Antibody variants against a Bacteroidota RNA-binding protein

Target RNA-binding protein (residues unprefixed): MTKRENDSFSIEDLMQNFIKENNLSKGMQKIKVEETWTKMMGPGVANHTTSVKLQNKTLIVQLKSSVLREELSYGKEKIIKLMNEELGSSVISKLMLV

Starting antibody Fv (heavy chain H:, light chain L:, each numbered sequentially): VH: QVQLQESGPGLVKPSETLSLTCTVSGFSMDNDFIHWVRQAPGKGLEWLGVINDQGNAEYNTPFTSRLTISVDTSKNQFSLKLSSVTAADTAVYYCAREDDNALEHWGQGTLVTVSS VL: EIVLTQSPDFQSVTPKEKVTITCRASQSVDDLLHWYQQKPDQSPKLLIKHVSTLASGIPSRFSGSGSGTDFTLTINSLEAEDAATYYCQQSFGNPETFGQGTKLEIK

Structure prediction before any mutation:
């Protein structure tokens, strides 16, 4: 049978099954989303970011610079695309800059 | 089951402030984006703004100086205030709850007439 | 601001015919394009979300297609109850915007 063709299961496989069974993926997504924002946007934008929150598929980013909000508003589609590529799935549908 | 109901005065005098509430009922969690949309008699739909359950709001640009949208999560109420109204603000006002980026649930709407 | 231009503004149609309504966006709205139906004296009702996904309870004679800037609502085999005004709406940009509407009447 297919289960025994490999003769062993990795620790990674067991951890993936545990995560799925305990519904931990949503919490891990929120943490990864905040980290991905910081990584992709760089220290200049990160220094002006006061919060990053995923609500449904809307990424809500609070920025303390109105000039930065305006500048980033022209690139929302590209930001969403790049963040989803880094996250590995279509986690974000909409970006809200507040 | 999600339900929305707008309430407020049907008649407002010019130069005064239009105040509306939208009461949301049901078992919605922390995923409440409420939009306000209006429709002047015989005209199309005009988006006014959106707010979430934490008070983060976006407004349609021409309204930013006159419009305030707010939330009272303890009462499941969202409010709209539009100052310095004129006859051009006569419309049916709707609140709508977003689901998956689309306006899935709409209130019945309330007509507000701006008249002396 | 993203302008949505619908075509036609008005159409008088015979029952059982196929109806096509277009919505053109002034810039890409990705797949955040939605369609609403509004009958006289009623609230708008969501028909289609994300270009092509039928909302719950919407008859299969309604369909949506398109991408980027050009979108289409199709009603196959029009029914009398489909007389209404139809709006497209984009939820991508700020402000969110509606098309100017397409009024559909039955001959």
């Amino acid at each position: 049978m297919t289960k025994r063709e490999n003769d062993s299961f990795s620790i990674e496989d067991l951890m993936q099954n545990f995560i799925k069974e305990n519904n931990l993926s949503k919490g891990m997504q929120k943490i990864k989303v905040e980290e991905t924002w910081t990584k992709m946007m760089g220290p200049g934008v990160a220094n002006h970011t006061t919060s990053v929150k995923l609500q449904n598929k809307t990424l809500i980013v609070q920025l303390k610079s109105s000039v930065l909000r305006e500048e980033l508003s022209y690139g929302k589609e590209k930001i969403i695309k790049l963040m989803n590529e880094e996250l590995g799935s279509s986690v974000i549908s909409k970006l809200m800059l507040v | 089951q999600v339900q929305l109901q707008e309430s407020g005065p049907g008649l407002v005098k010019p130069s005064e402030t239009l105040s509306l509430t939208c009461t949301v009922s049901g078992f919605s969690m922390d995923n409440d984006f409420i939009h306000w949309v209006r429709q002047a008699p015989g005209k199309g739909l005009e988006w006014l703004g959106v707010i979430n359950d934490q008070g983060n709001a976006e407004y349609n640009t021409p309204f930013t100086s006159r419009l305030t949208i707010s939330v009272d999560t303890s009462k499941n109420q969202f409010s709209l205030k539009l100052s310095s109204v004129t006859a051009a603000d006569t419309a049916v006002y709707y609140c709508a709850r977003e689901d998956d980026n689309a306006l899935e649930h709409w209130g019945q709407g309330t007509l507000v007439t701006v008249s002396s | 601001e993203i302008v949505l231009t619908q075509s036609p503004d008005f159409q008088s149609v015979t029952p059982k015919e196929k109806v096509t309504i277009t919505c053109r966006a002034s810039q890409s709205v990705d797949d955040l394009l939605h369609w609403y139906q509004q009958k006289p004296d009623q609230s708008p009702k969501l028909l289609i979300k994300h270009v092509s996904t039928l909302a719950s309870g919407i008859p299969s004679r309604f369909s949506g297609s398109g991408s980027g800037t050009d979108f289409t609502l199709t009603i196959n085999s029009l029914e009398a109850e489909d007389a209404a005004t139809y709006y497209c709406q984009q939820s991508f940009g700020n402000p969110e915007t509606f098309g100017q509407g397409t009024k559909l009447e039955i001959k």

Every structure and binding outcome here is a computed prediction, not a measurement.

1. H:F33 rests against target Q55, T58, I60 and M96, and H:N52 hydrogen-bonds to Q55. How does predicted affinity change with H:F33H/H:N52H? Result: It falls. No reliable pose emerges; histidine may be too polar to replace phenylalanine against I60 and M96, though either replacement could be responsible.

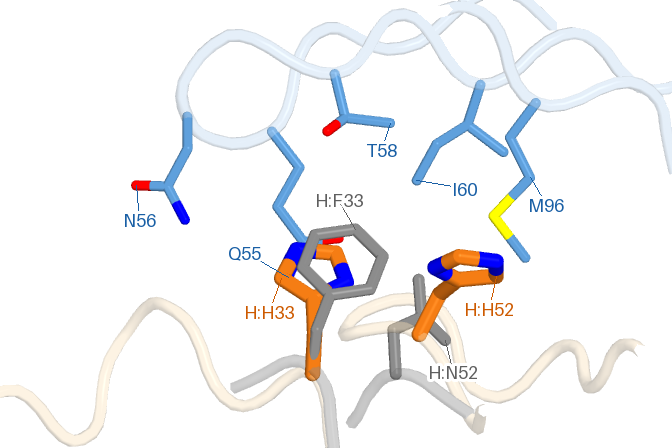
H:F33H/H:N52H laid onto the earlier pose near Q55, I60 and M96, with old side chains gray, new ones orange and target residues blue. The close-ups each come from a single predicted structure, whose polar contacts are dashed; the text goes by what most predictions agree on, which may be fewer bonds.

2. H:F33L/L:S91Q changes the same ring and a serine that grazes K94. Is this mutant predicted to bind more weakly or more strongly? Result: Far more weakly, by the prediction. Its placement is uncertain. Leucine is hydrophobic but may lack the breadth to cover this patch.

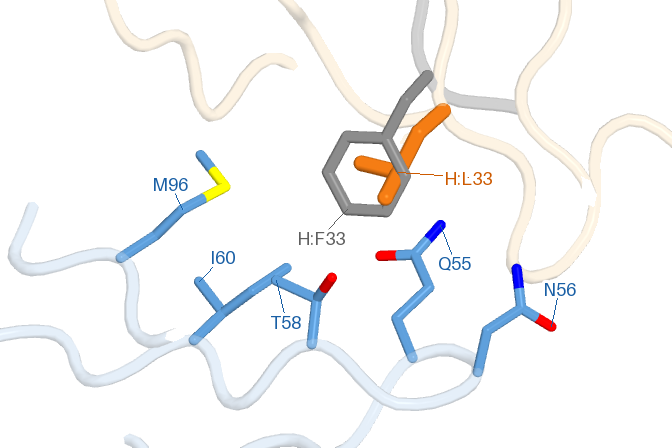
H:F33L beside Q55, T58, I60 and M96.

3. H:D53 hydrogen-bonds to Q55, H:N101 brushes T58, S93 and K94, and L:S28 has no stable contact. Is H:D53Q/H:N101Y/L:S28N bad news for binding? Result: Yes, predicted binding drops sharply. Tyrosine may crowd its site, but without a dependable pose the cause stays open.

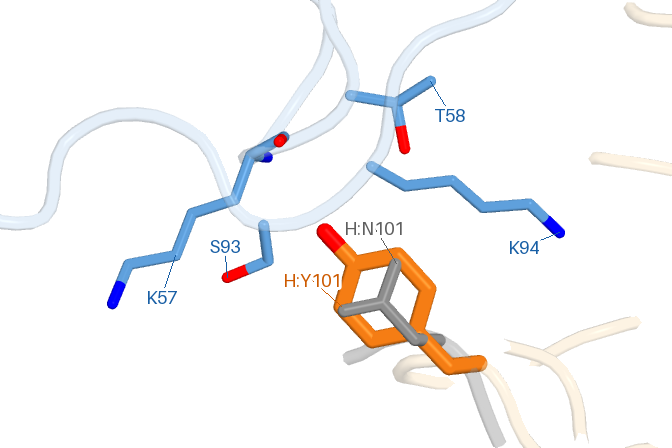
H:N101Y near K57, T58, S93 and K94.

4. What is H:F33G/H:N101F, replacing the packed ring and that loosely touching asparagine, expected to do to binding? Result: Likely diminish it greatly. The model finds no convincing pose. Glycine removes the side chain, plausibly leaving a gap over I60 and M96.

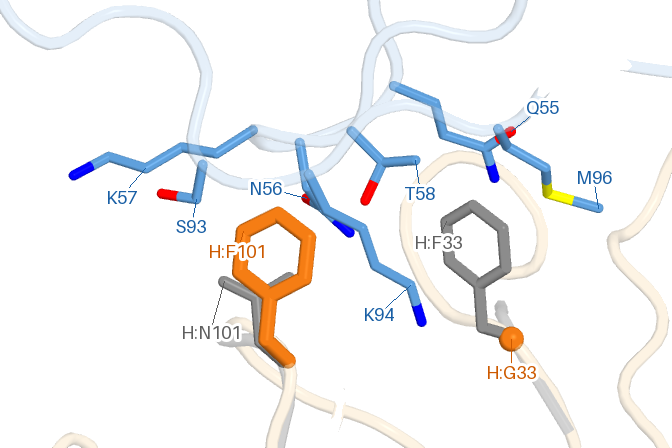
H:F33G/H:N101F laid onto the earlier pose near Q55, T58, K94 and M96.

5. H:N101 sits lightly against T58, S93 and K94, as L:N94 does against K76. What happens to predicted affinity with H:N101H/L:N94G? Result: It rises, and this becomes the working design. H:H101 hydrogen-bonds to S93 and lies against K94, L:G94 still grazes K76, and L:F92 gains contact with I80. Histidine's firmer contacts, glycine's backbone freedom or both may help.

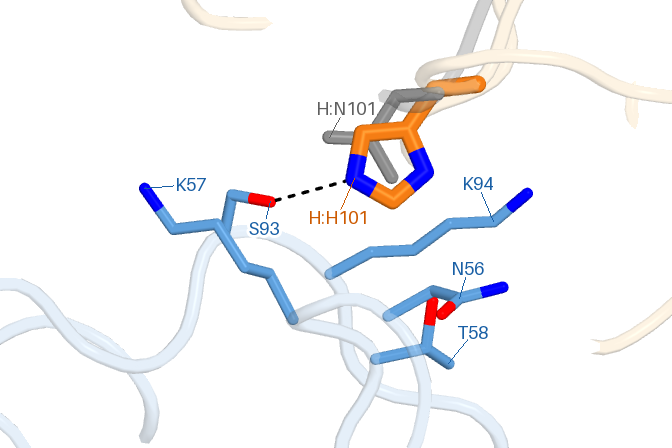
H:N101H near T58, S93 and K94.

6. H:F33 now covers Q55, T58 and I60, while L:G93 has no consistent partner. Is H:F33S/L:G93I expected to bind more weakly or more strongly than the working design? Result: Much more weakly, in the prediction. No pose is trustworthy. Serine probably sacrifices the ring's packing, and isoleucine may restrict the light-chain loop.

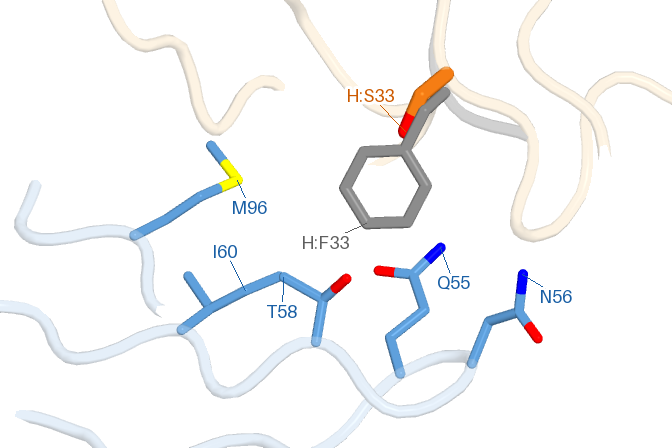
H:F33S beside Q55, T58 and I60.

7. H:Q54 hydrogen-bonds to K53, and L:F92 lies against E77 and I80. Is H:Q54E/L:F92Y bad news? Result: Yes, predicted binding weakens. H:E54 forms a salt bridge with K53, but L:Y92 loses I80, and the L:S91 backbone loses a hydrogen bond to K94. These losses apparently outweigh both the bridge and the removal of a like-charge encounter between L:D30 and E77.

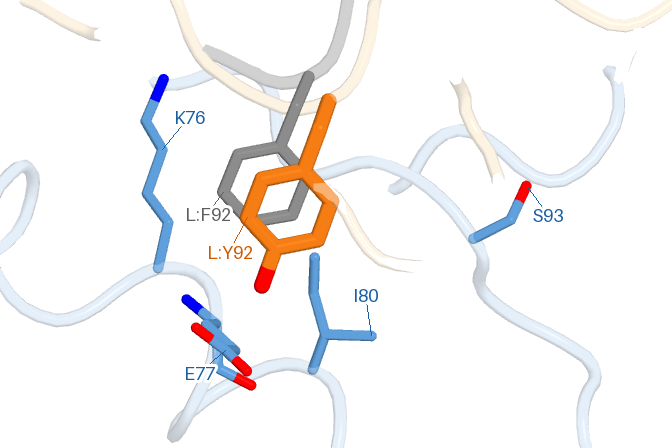
L:F92Y near E77 and I80.

8. L:S28 now brushes E77, while L:F92 contacts E77 and I80. What is L:S28N/L:F92Y expected to do to binding? Result: Likely reduce it steeply. L:N28 has no lasting contact, and the I80 packing and L:S91 bond vanish again. The repetition suggests that tyrosine's hydroxyl fits poorly here, although neither mutant isolates it.

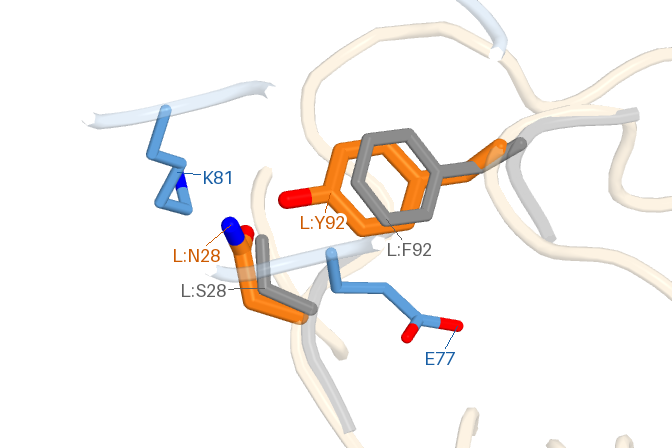
L:S28N/L:F92Y near E77 and K81, with the old binder laid onto the new pose.

9. H:D53 hydrogen-bonds to Q55, H:Q54 to K53, and H:H101 to S93 while leaning on K94. How does predicted affinity respond to H:D53Q/H:Q54E/H:H101E? Result: It rises, and all three replacements carry forward. H:Q53 keeps the Q55 bond, H:E54 makes a salt bridge with K53, and H:E101 retains S93 while resting against K57. Glutamates plausibly suit this lysine-rich surface, but the gain belongs to the combination.

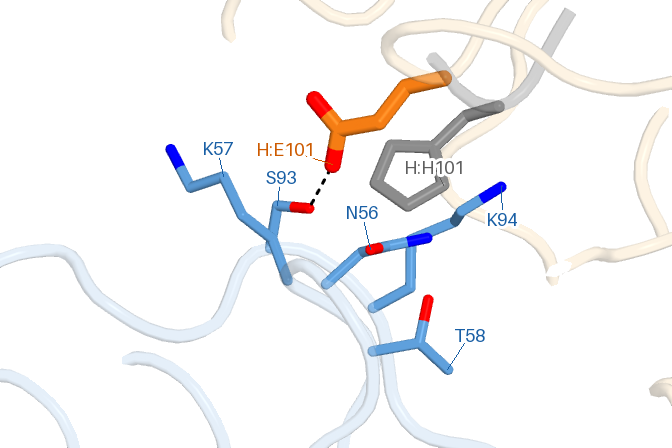
H:H101E near K57, S93 and K94.

10. H:E98 forms a salt bridge with K94, and H:E101 engages K57 and S93. Would H:E98Q/H:E101S weaken predicted binding or strengthen it? Result: Weaken it greatly, most likely. H:Q98 only skims N56 and T58, and H:S101 skims S93. The H:N31 bond to N56 and the L:F92 contact with I80 also disappear. Removing negative charge beside lysines is a probable cause.

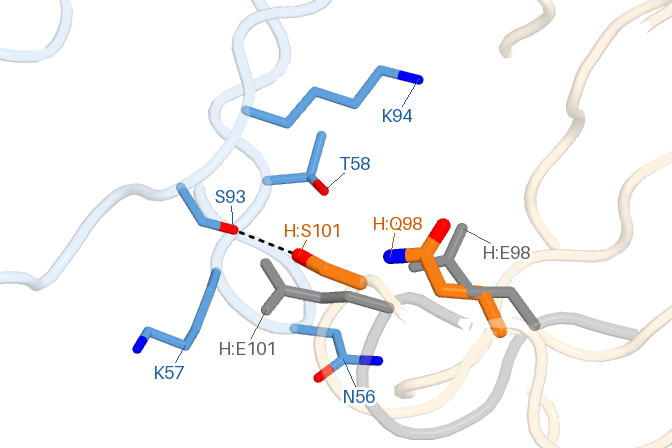
H:E98Q/H:E101S near K57, S93 and K94.

11. H:D32 grazes Q55, and L:P95 makes no sustained contact. Is H:D32T/L:P95M bad news? Result: No, it is good news for predicted binding, and both join the working design. H:T32 and L:M95 merely brush Q55 and K76, respectively. However, H:E58 now hydrogen-bonds to the L97 backbone, and L:G93 bonds backbone to backbone with S93 and L95. The benefit seems indirect, perhaps because removing proline lets the loop settle.

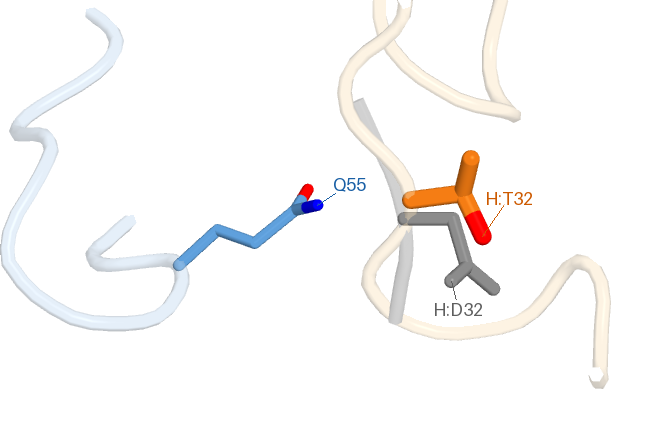
H:D32T beside Q55.

12. H:E101 contacts K57 and S93, while L:S91 skims S93 and K94. What is H:E101D/L:S91N expected to do to binding? Result: Likely diminish it. H:D101 keeps the S93 hydrogen bond but loses K57, and L:N91 remains marginal. Charge is conserved, so aspartate's shorter reach may matter.

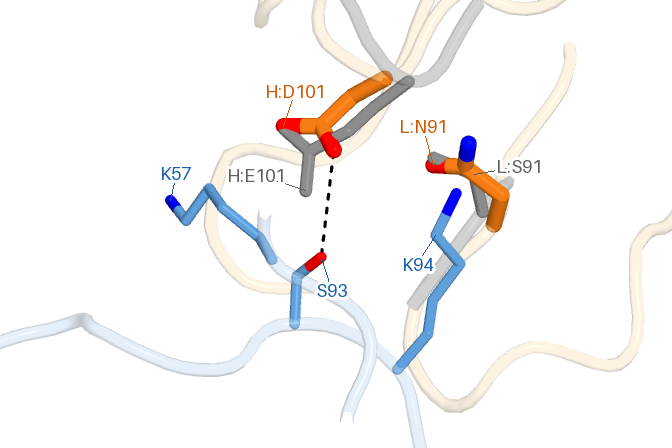
H:E101D/L:S91N near K57, S93 and K94.

13. H:Q53 hydrogen-bonds to Q55, and H:N56 rests on I60 and V98. How does predicted affinity change with H:Q53D/H:N56D? Result: It holds about steady, and the working design stays. H:D53 keeps Q55, H:N31 gains bonds to Q55 and N56, and H:D56 retains I60 while trading V98 for a salt bridge with K53. Lost packing may offset the polar gains.

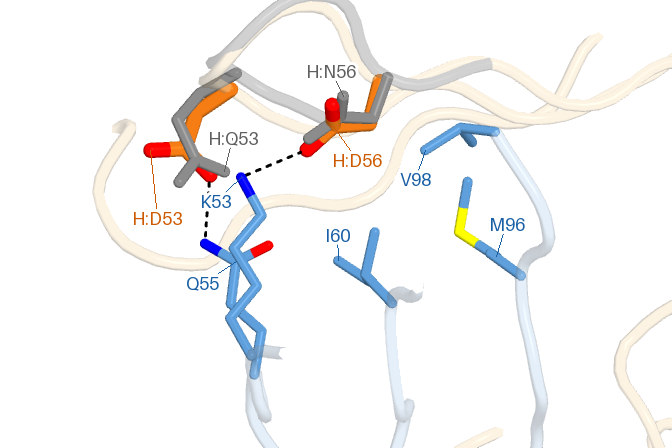
H:Q53D/H:N56D near K53, Q55, I60 and V98.

14. H:E58 pairs with K76's charge, lies against M96 and bonds to the L97 backbone. L:F92 covers E77 and I80, and L:G94 grazes K94. Is H:E58V/L:F92N/L:G94E predicted to bind more weakly or more strongly? Result: Far more weakly, as modelled. L:E94 takes over the K76 and L97 interactions, and H:V58 keeps M96. But L:N92 scarcely reaches the target and L:G93 loses its backbone bonds, which may explain why relocating the glutamate is insufficient.

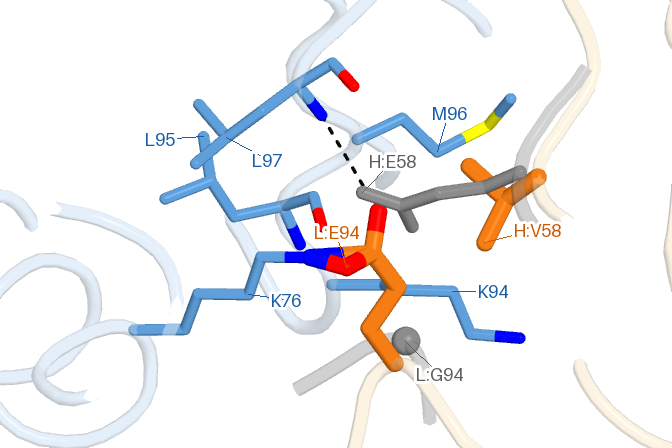
H:E58V/L:G94E near K76, M96 and L97.

15. H:Q53D/H:N56L alters the glutamine bonded to Q55 and the asparagine over I60 and V98. Is that bad news? Result: No, predicted binding is roughly equal, and neither replacement is kept. Both positions retain their partners, and L:M95 settles against K76. These two sites appear tolerant of different chemistry.

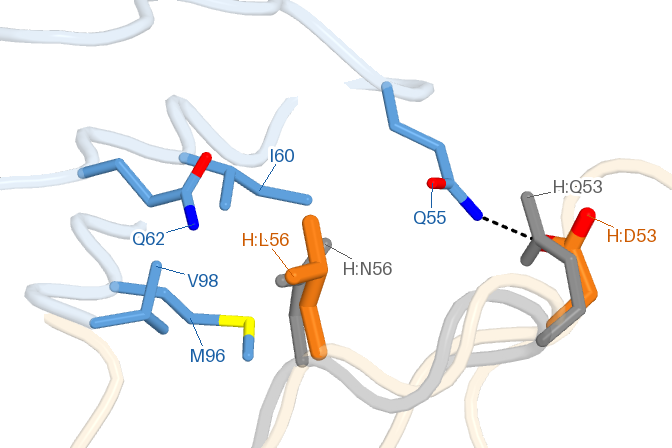
H:Q53D/H:N56L near Q55, I60 and V98.

16. H:E98 makes a salt bridge with K94, which L:G94 touches lightly. What is H:E98D/L:G94A expected to do to binding? Result: Likely diminish it greatly. H:D98 loses stable contact, and L:A94 brushes K76 and K94. Light-chain backbone bonds to K94 appear, but H:F33 loses M96, H:E58 loses L97 and H:E101 loses K57. Aspartate may be too short for the bridge, and alanine may shift its loop.

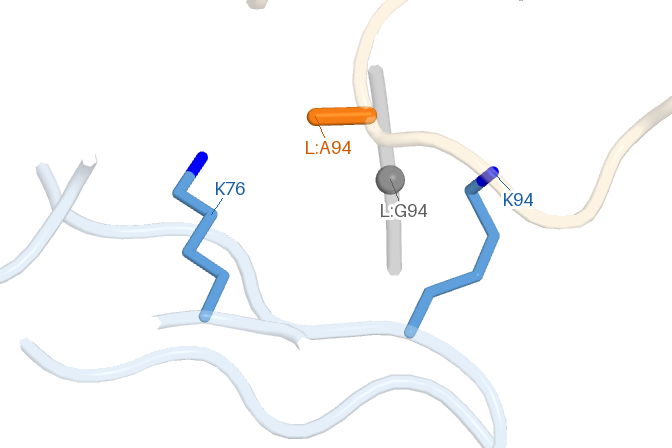
L:G94A near K76 and K94.

17. H:E58 engages K76, M96 and L97, while L:S91 grazes S93 and K94. What happens to predicted affinity with H:E58K/L:S91K? Result: It falls sharply. No credible pose remains; the added lysines are plausibly repelled by K76 and K94.

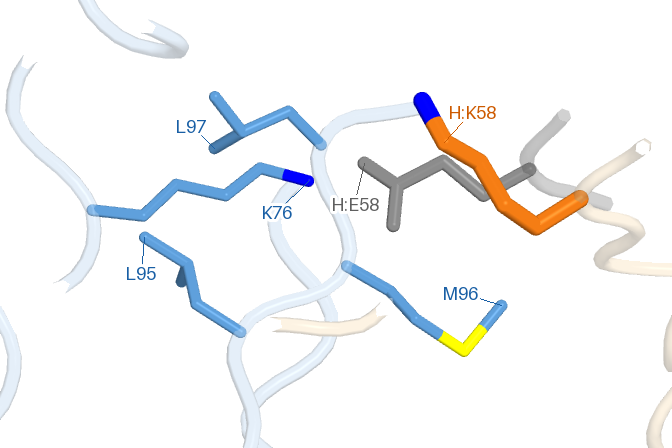
H:E58K near K76, M96 and L97.

The best design is mutant 11, predicted to bind far better than the start. It carries H:D32T/H:D53Q/H:Q54E/H:N101E/L:N94G/L:P95M.

Its sequence: VH: QVQLQESGPGLVKPSETLSLTCTVSGFSMDNTFIHWVRQAPGKGLEWLGVINQEGNAEYNTPFTSRLTISVDTSKNQFSLKLSSVTAADTAVYYCAREDDEALEHWGQGTLVTVSS VL: EIVLTQSPDFQSVTPKEKVTITCRASQSVDDLLHWYQQKPDQSPKLLIKHVSTLASGIPSRFSGSGSGTDFTLTINSLEAEDAATYYCQQSFGGMETFGQGTKLEIK

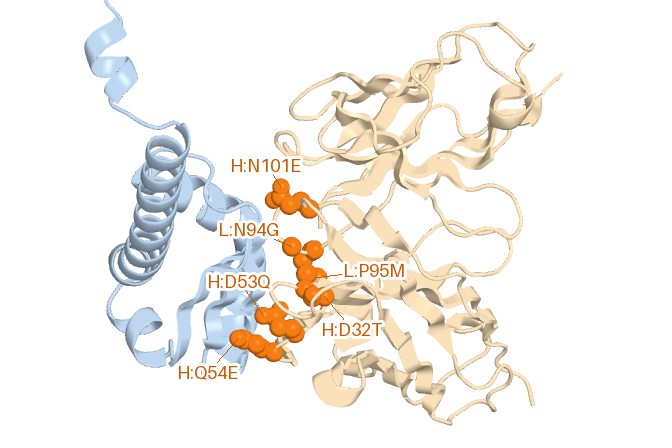
The final complex, with the target pale blue, the binder pale orange and side chains that differ from the start as orange spheres.

What does this target want from a binder? The predictions favor glutamates facing its lysines: H:E54, H:E58, H:E98 and L:E96 form salt bridges with K53, K76 and K94, while H:E101 reaches K57 and S93. They also favor phenylalanine at H:33, over I60 and M96, and at L:92, against E77 and I80. Polar side chains at H:52 and H:53 hydrogen-bond to Q55, and a loop with glycines at L:93 and L:94 may help the two backbones pair.

H:53 accepts glutamine or aspartate, and H:56 appears to tolerate polar or hydrophobic residues. Because the replacements come in groups, these individual preferences remain inferences. The predictions argue against replacing either phenylalanine, shortening or neutralizing H:E98 and H:E101, adding bulk at L:91, L:93 or L:94, and bringing positive charge near K76 and K94.